# Shaping an antibody interface for a DUF6894 protein

The target is a DUF6894 domain-containing protein from the Rhizobium/Agrobacterium group: MTRYFFQIRRGGVTITDEEGDEFDSIDEAHANAIRAVRELLAARIKNGAMILDEHMEIRDETGALVVAVSFHDVIKRHLGR

The starting binder is an antibody Fv: VH: EVKLEESGGGLVQPGGSMKLSCAASGFTVRDYIINWVRQSPEKGLEWVAEIGNPLSPEAIYYAESVKERFTILRDDSKSSVYLQMNSLRAEDTGIYYCSRLVGIRNSYNGLIMDVWGAGTTVTVSS VL: DIQMTQSPTSLSASVGETVTITCRTSENIFKRLTWYQQKQGKSPQVLVYNANNLEDGVPSRFSGSGSGTQYSLKINSLQPEDFGTYYCQHDFNIPYTFGGGTKLEIK

A model of the two together, with the target as the first chain:
């Protein structure tokens, strides 16, 4: 179990996650981030908000960036043929 | 039948300009993400640029090697995407493909370039 | 930028043999990897997406595997139509990058 922190960066603004959550691996934390981004995108669409390229950053206990999930990238994967 | 067709390539001197066209048929191009990818013997396949769809209409991205020299554009009324290339260099020589970038239903978030044109050749030479 | 290191650069094999092509990445791409086949004079075509899913119409003798920074494409019972060049590509982030390719020649 490793604690990861999920913060959202929109341009120069950051929304921090002070509590974090524990996962068995970075792969699980990454899957969780993708799921969270999908929920946020659904809310944006439901409320008629613009979908800007925000990023959900996964950081470890030292504050180091481990991986980021782009909102636009998640959208791309839902635009099927 | 879903198709992409590139045109506009040819011989150009270093420092010159050229505009490539990518004509789409069999699908509504404004709904899709279109990429330019080039291929040369020296560098292989190299992603060049991407232009977004209506959900992200200003999502335009460029490879660092072409940034500020190339401009990706689209004209949905002509079902076309363009690549304006300025200040061309010898290293820009290659076959230029346009491709459609899509997600895949039931694919664990797959993302592929599922349709490619046949390519148009750009030669930057003195 | 994520570096994609493909090996071997070329290989020669007989019909009926099994071959494996590998792709190593400079960082974890979370299975965001596509294998393309390019035949002489043609544009690339998708074989495998998201590391281990076959594109519709691709023969089951092709399979993809891997996770993290190591990925493989396996071709069982090699057929004459399988010659050409194979590329891996990641779509984890921009810029998308491709491996250097593996040229497969049939003896």
């Amino acid at each position: 179990m490793t604690r990861y922190f999920f913060q959202i960066r929109r341009g120069g603004v950051t929304i921090t996650d002070e509590e974090g959550d524990e996962f068995d691996s970075i792969d699980e934390a990454h899957a969780n981030a993708i799921r969270a981004v999908r929920e946020l995108l659904a809310a944006r669409i439901k409320n008629g908000a613009m979908i800007l390229d925000e990023h959900m950053e996964i950081r470890d206990e030292t504050g180091a960036l481990v991986v980021a999930v782009s909102f636009h990238d998640v959208i791309k994967r839902h635009l099927g043929r | 039948e879903v198709k992409l067709e590139e045109s506009g390539g040819g011989l150009v001197q270093p420092g010159g300009s050229m505009k490539l066209s990518c004509a789409a048929s069999g699908f509504t191009v404004r709904d899709y993400i279109i990429n330019w990818v080039r291929q040369s013997p020296e560098k292989g396949l190299e992603w060049v640029a991407e232009i977004g769809n209506p959900l992200s209409p200003e999502a335009i991205y460029y490879a660092e090697s072409v940034k500020e020299r190339f401009t990706i554009l689209r004209d949905d009324s002509k079902s076309s995407v363009y690549l304006q290339m300025n200040s061309l260099r010898a290293e820009d020589t290659g076959i230029y493909y346009c491709s459609r970038l899509v997600g895949i239903r039931n694919s664990y978030n797959g993302l592929i370039m599922d349709v490619w044109g046949a390519g148009t050749t750009v030669t930057v030479s003195s | 930028d994520i570096q994609m290191t493909q090996s071997p650069t070329s290989l020669s094999a007989s019909v009926g043999e099994t071959v494996t092509i590998t792709c190593r990445t400079s960082e974890n791409i979370f299975k965001r990897l596509t294998w393309y086949q390019q035949k002489q004079g043609k544009s690339p075509q998708v074989l495998v997406y998201n590391a281990n899913n076959l594109e519709d119409g691709v023969p089951s003798r092709f399979s993809g595997s891997g996770s993290g920074t190591q990925y493989s494409l396996k071709i069982n019972s090699l057929q004459p139509e399988d010659f050409g060049t194979y590329y891996c590509q990641h779509d984890f982030n921009i810029p998308y990058t491709f491996g250097g390719g593996t040229k497969l020649e049939i003896k």

The site spans a helical stretch of the target from I26 to R38, the strand residue V67, another helical stretch from H72 to H78, and the tail from L79 to R81. Binder residues carry the label HC (heavy chain) or LC (light chain) and are numbered sequentially along each chain. Unlabelled residues belong to the target.

Every structure and effect here comes from comparing predicted interfaces, and none is measured. Each step mutates the incumbent, the best design so far, and is judged against it.

## The loops around K76 and R77

Step 1 changes R to Y at LC position 32 and Y to L at LC position 96. LC R32 lies against the like-charged R77, while LC Y96 hydrogen-bonds to K76. For this variant, predicted affinity falls steeply relative to the starting design, and no reliable pose emerges. Losing the hydrogen bond is a plausible cause, but the mutations cannot be separated here.

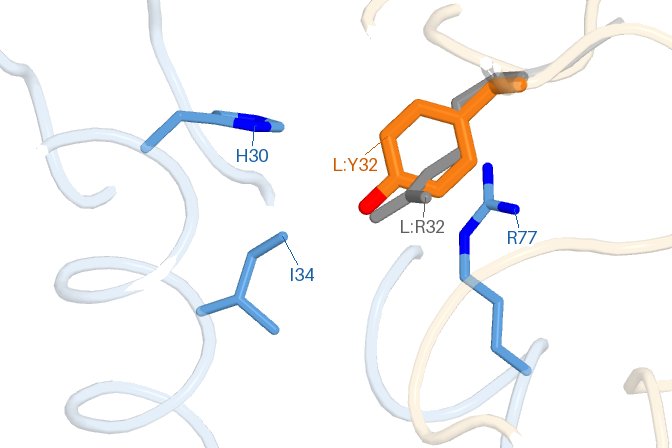
R to Y at LC position 32, overlaid on the earlier pose near H30, I34 and R77, with the old side chain gray, the new one orange and target residues blue. In every panel, a dashed line is a polar contact in that particular model; only those that persist from model to model count as bonds in the text.

Step 2 changes L to N at HC position 101, a CDR-H3 residue that only grazes K76. The variant loses much of its predicted affinity, and its placement becomes uncertain. With so little direct contact at stake, the leucine may matter as hydrophobic support for the loop.

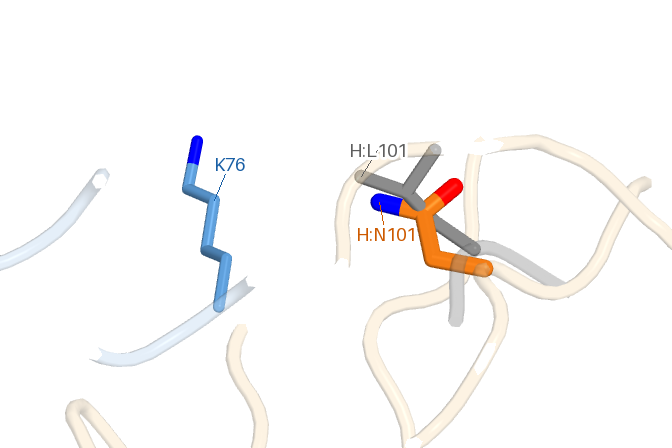
L to N at HC position 101, overlaid on the earlier pose beside K76.

Step 3 pairs Y to D at HC position 108, which has no lasting target contact, with R to Y at LC position 32, next to R77. Relative to the incumbent, the pair makes the modelled interaction stronger, and both mutations are carried forward.

LC Y32 rests against H30 and R77, and elsewhere HC Y32 gains contact with R81. HC D108 still has no steady partner. The new ring probably relieves repulsion with R77, and the aspartate may suit this basic site from a distance, but neither can claim the credit alone. In hindsight, the leucine at LC position 96 is the likelier problem in step 1.

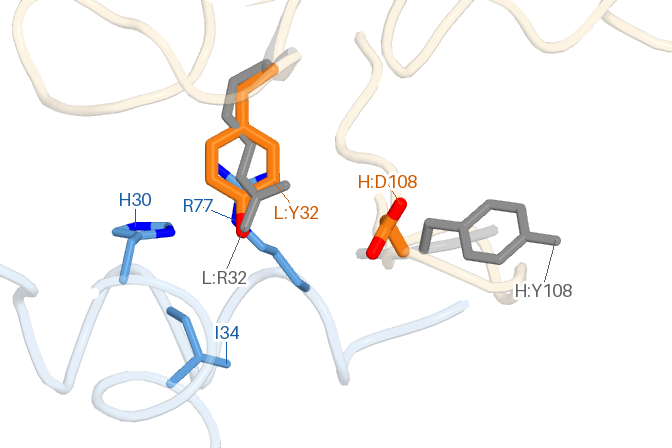
R to Y at LC position 32 and Y to D at HC position 108, with H30, I34 and R77.

Step 4 changes Y to E at LC position 32, replacing the ring that meets H30 and R77. Honestly, the mutant looks like a big step backward in the prediction. The glutamate forms a salt bridge with R77, but the H30 packing disappears, as does the contact between HC Y32 and R81. A complementary charge apparently cannot replace a broad aromatic surface here.

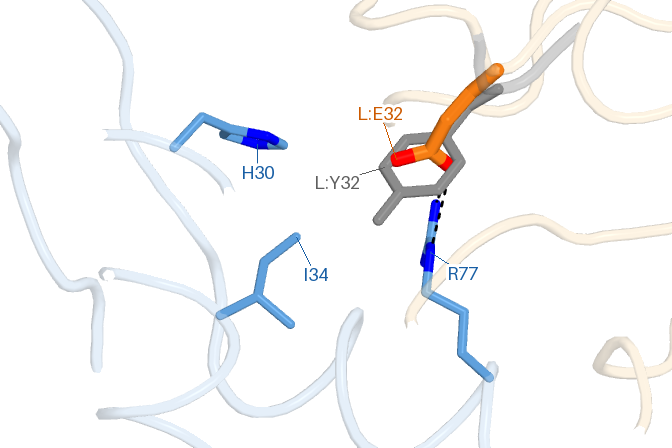
Y to E at LC position 32, with H30, I34 and R77.

## The arginines R81 and R38

Step 5 changes E to R at LC position 55, a CDR-L2 residue salt-bridged to R81. Predicted binding deteriorates sharply versus the incumbent, leaving no dependable pose. The reversal likely turns attraction to the target's terminal arginine into repulsion.

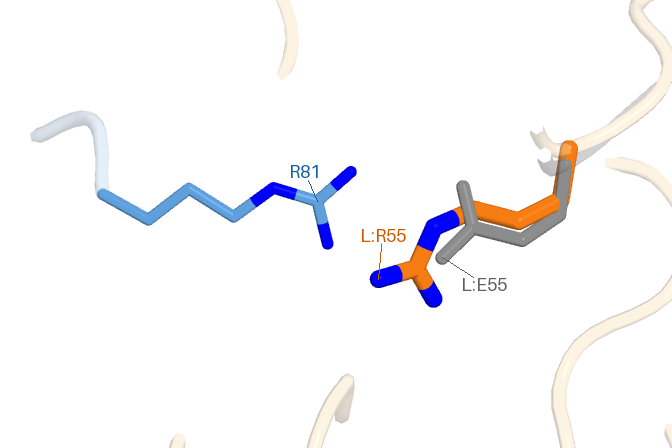
E to R at LC position 55, overlaid on the earlier pose beside R81.

Step 6 changes N to Q at HC position 109, which hydrogen-bonds to R38 and leans on R77. What this does to predicted binding is essentially nothing, so the incumbent stays. The longer amide lies against R38, makes a backbone hydrogen bond with R77 and hydrogen-bonds to H78. Meanwhile, HC Y32 loses contact with R81 and HC I33 with L79, so gains and losses may cancel.

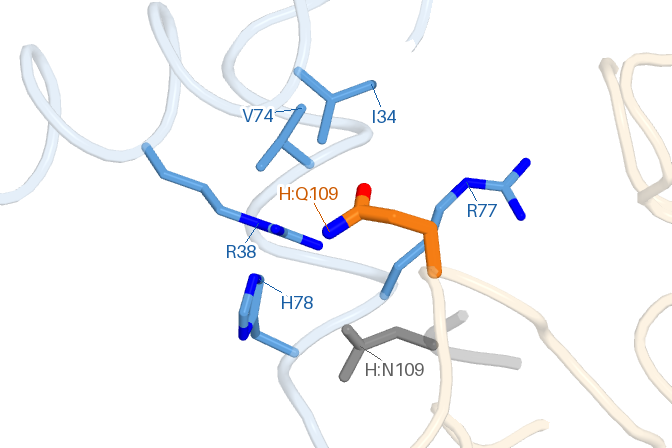
N to Q at HC position 109, with I34, R38, R77 and H78.

## The CDR-L1 patch and the base of CDR-H3

Step 7 changes F to I at LC position 30, whose ring covers I26, D27, H30 and V67. For this variant, computed affinity falls relative to the incumbent. Isoleucine keeps D27 and H30 but loses the hydrophobic I26 and V67, probably because its shorter, branched shape cannot span the patch.

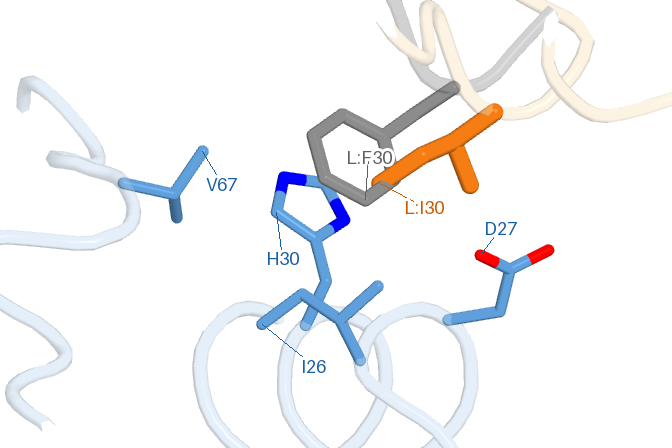
F to I at LC position 30, with I26, D27, H30 and V67.

Step 8 changes L to Y at HC position 101, at the fringe of K76. The variant suffers a large loss of predicted affinity. Tyrosine finds no stable target contact, while HC Y32 comes off R81 and HC I33 comes off L79. Since both a small polar residue and a bulky aromatic one fare badly, leucine's particular fit may help position the surrounding loops.

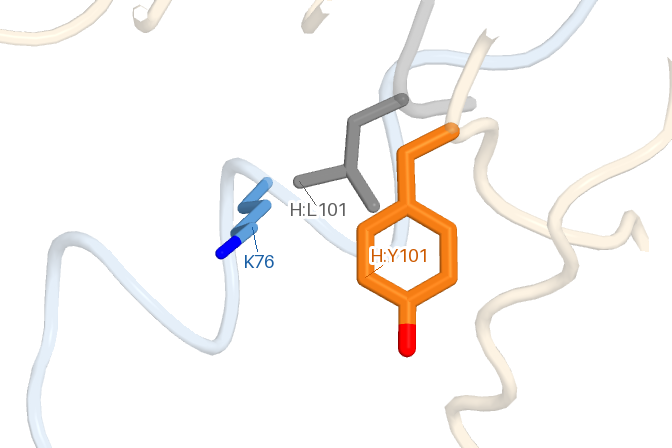
L to Y at HC position 101, with K76.

## Charged pairs and aromatic surfaces

Step 9 changes D to E at HC position 114, a salt-bridge partner of R81, and Y to L at LC position 32, against H30 and R77. Relative to the incumbent, these mutations make the predicted interaction far weaker. The pose is too uncertain to read. A longer acid could misalign the salt bridge, or leucine could be a poor substitute for a flat ring.

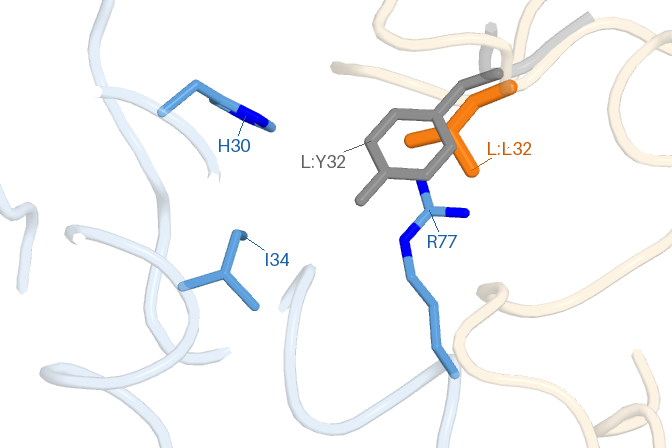
Y to L at LC position 32, overlaid on the earlier pose near H30, I34 and R77.

Step 10 combines E to Q at HC position 50, salt-bridged to K76, with N to Q at HC position 109, which contacts R38 and R77. Frankly, the modelled mutant looks like a major setback, with no trustworthy pose. The mutation at HC position 109 is neutral alone in step 6, which points to HC position 50. Glutamine is about the size of glutamate, so the missing charge is the likely cause.

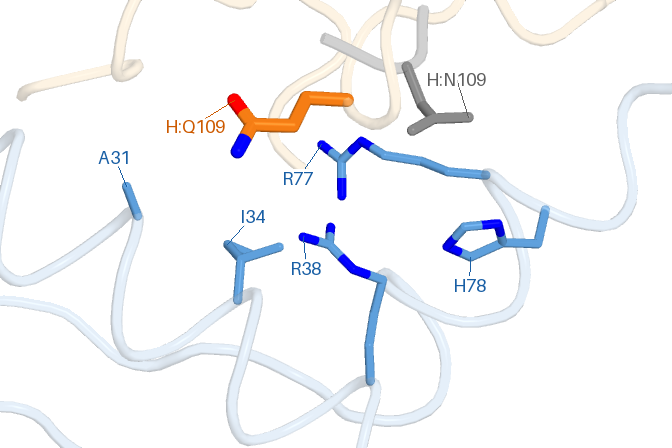
N to Q at HC position 109, with A31, I34, R38, R77 and H78.

Step 11 changes F to L at LC position 30 and F to Y at LC position 92. Both rings touch V67, and LC F30 also covers I26, D27 and H30. Computed binding deteriorates badly versus the incumbent. LC Y92 keeps V67, but LC L30 reaches only D27 and H30, and HC Y32 loses R81. The shrunken patch echoes step 7, though the added hydroxyl may carry its own cost.

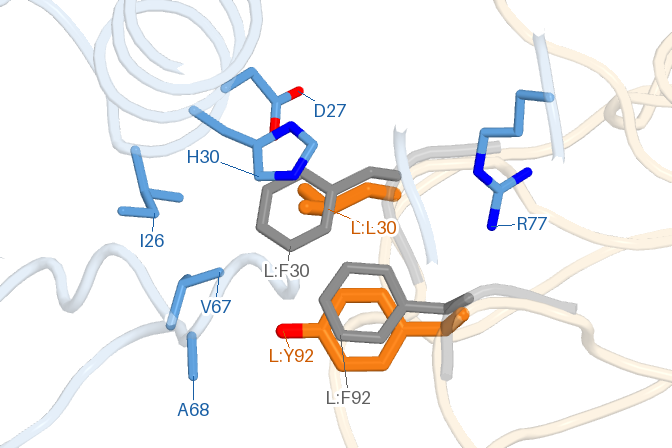
F to L at LC position 30 and F to Y at LC position 92, with I26, D27, H30, V67 and R77.

Step 12 changes Y to G at LC position 32, the neighbour of H30 and R77. What this does to expected binding is reduce it drastically, and the binder can no longer be placed with confidence. Glycine offers no side chain for packing and may also loosen CDR-L1.

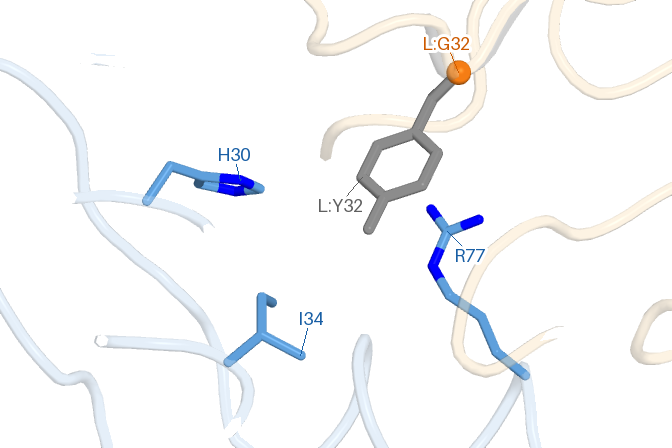
Y to G at LC position 32, overlaid on the earlier pose near H30, I34 and R77.

Step 13 changes Y to D at HC position 32, which rests on R81, and F to W at LC position 30, over I26, D27, H30 and V67. The variant loses a great deal of predicted affinity. Tryptophan keeps those partners, but LC N28 loses its hydrogen bond to D27, and HC D32 makes no consistent target contact. Lost packing at R81, crowding by the larger ring, or both could be responsible.

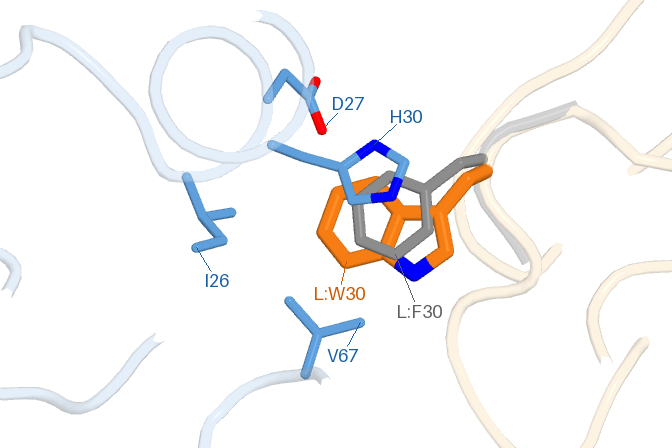
F to W at LC position 30, with I26, D27, H30 and V67.

## CDR-H3 along the C-terminal helix and tail

Step 14 changes L to K at HC position 111, which nestles against K76 and R77. Relative to the incumbent, the mutation makes the modelled interaction much weaker, and no clear pose remains. Leucine probably fits the hydrocarbon stems of these basic residues, whereas lysine brings a repelling charge.

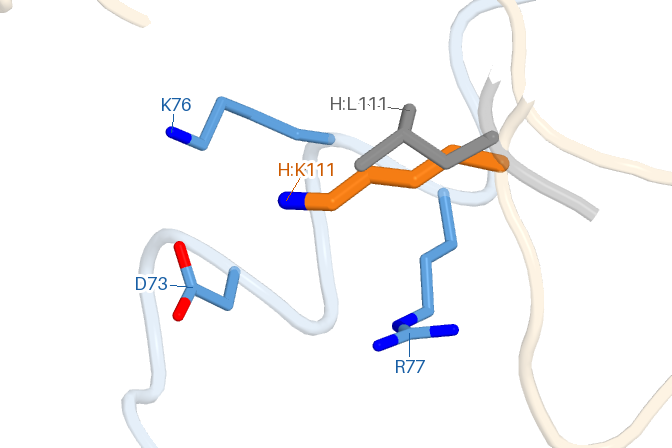
L to K at HC position 111, with D73, K76 and R77.

Step 15 changes L to R at HC position 101, which brushes K76, and G to M at HC position 103, whose backbone hydrogen-bonds to that of L79. In the prediction, this mutant looks like a long step backward, and its pose is unreliable. Arginine may disturb the loop or repel K76, and methionine may obstruct the backbone pairing, but the effects are not isolated.

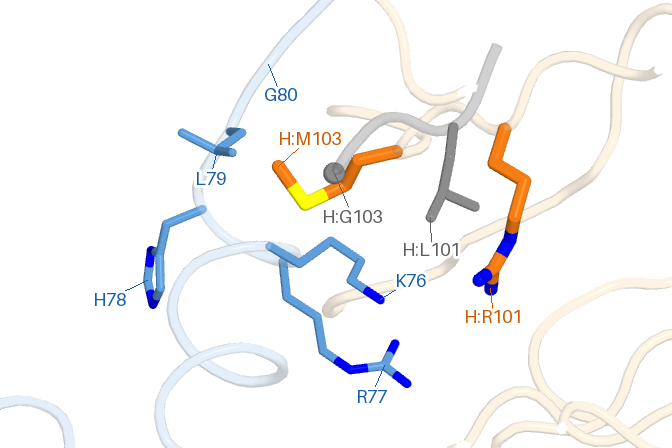
L to R at HC position 101 and G to M at HC position 103, with K76 through G80.

Step 16 changes G to S at HC position 110, which lightly touches R77. Predicted binding improves over the incumbent, and the mutation is kept. Serine still only grazes R77, while HC Y32 loses R81 and HC I33 loses L79, so the contacts do not explain the gain. One possibility is that replacing a flexible glycine steadies CDR-H3.

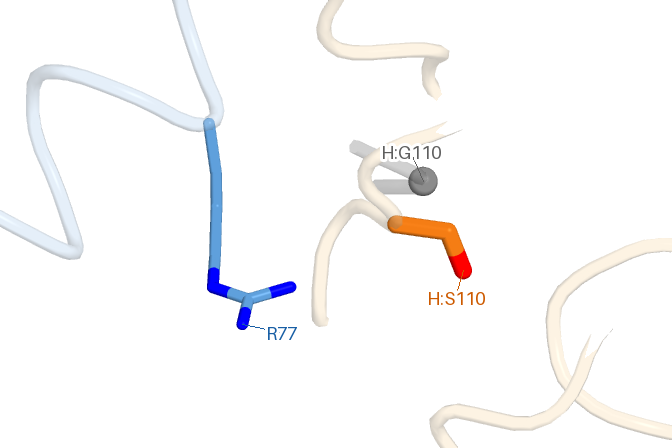
G to S at HC position 110, with R77.

## The whole interface

The best design overall is: VH: EVKLEESGGGLVQPGGSMKLSCAASGFTVRDYIINWVRQSPEKGLEWVAEIGNPLSPEAIYYAESVKERFTILRDDSKSSVYLQMNSLRAEDTGIYYCSRLVGIRNSDNSLIMDVWGAGTTVTVSS VL: DIQMTQSPTSLSASVGETVTITCRTSENIFKYLTWYQQKQGKSPQVLVYNANNLEDGVPSRFSGSGSGTQYSLKINSLQPEDFGTYYCQHDFNIPYTFGGGTKLEIK

It carries R to Y at LC position 32, Y to D at HC position 108 and G to S at HC position 110. Its predicted binding is far better than at the start, and its interface is modelled with confidence.

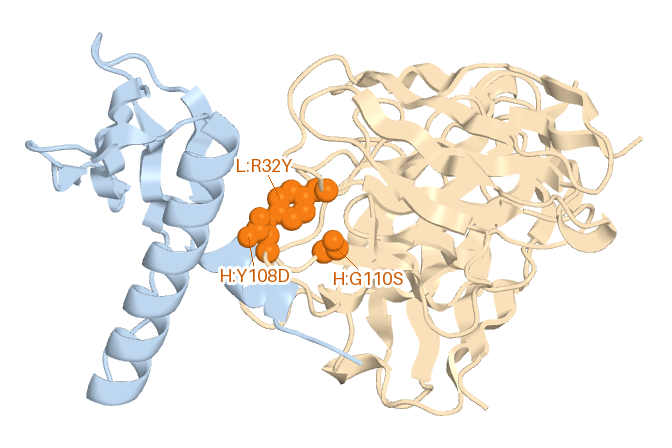
The final complex, with the target pale blue, the binder pale orange and the side chains that differ from the start as orange spheres.

The predictions favor a binder that meets the target's basic end with well-placed acids: HC E50 at K76, LC D91 at R77, and HC D114 and LC E55 at R81. LC Y96 adds a hydrogen bond to K76 and HC G103 pairs with the backbone of L79, though neither is mutated alone and LC D91 is never varied.

They also favor uncharged packing beside those salt bridges: tyrosine at LC position 32 against H30 and R77, phenylalanine at LC position 30 reaching I26 and V67, and leucine at HC position 111 along K76 and R77. Leucine at HC position 101 and serine at HC position 110 are preferred despite little target contact, while HC position 109 accepts either amide.

The same predictions argue against adding positive charge near K76, R77 or R81, neutralizing the acid that meets K76, or trading the CDR-L1 rings for smaller side chains, even one that offers a new salt bridge.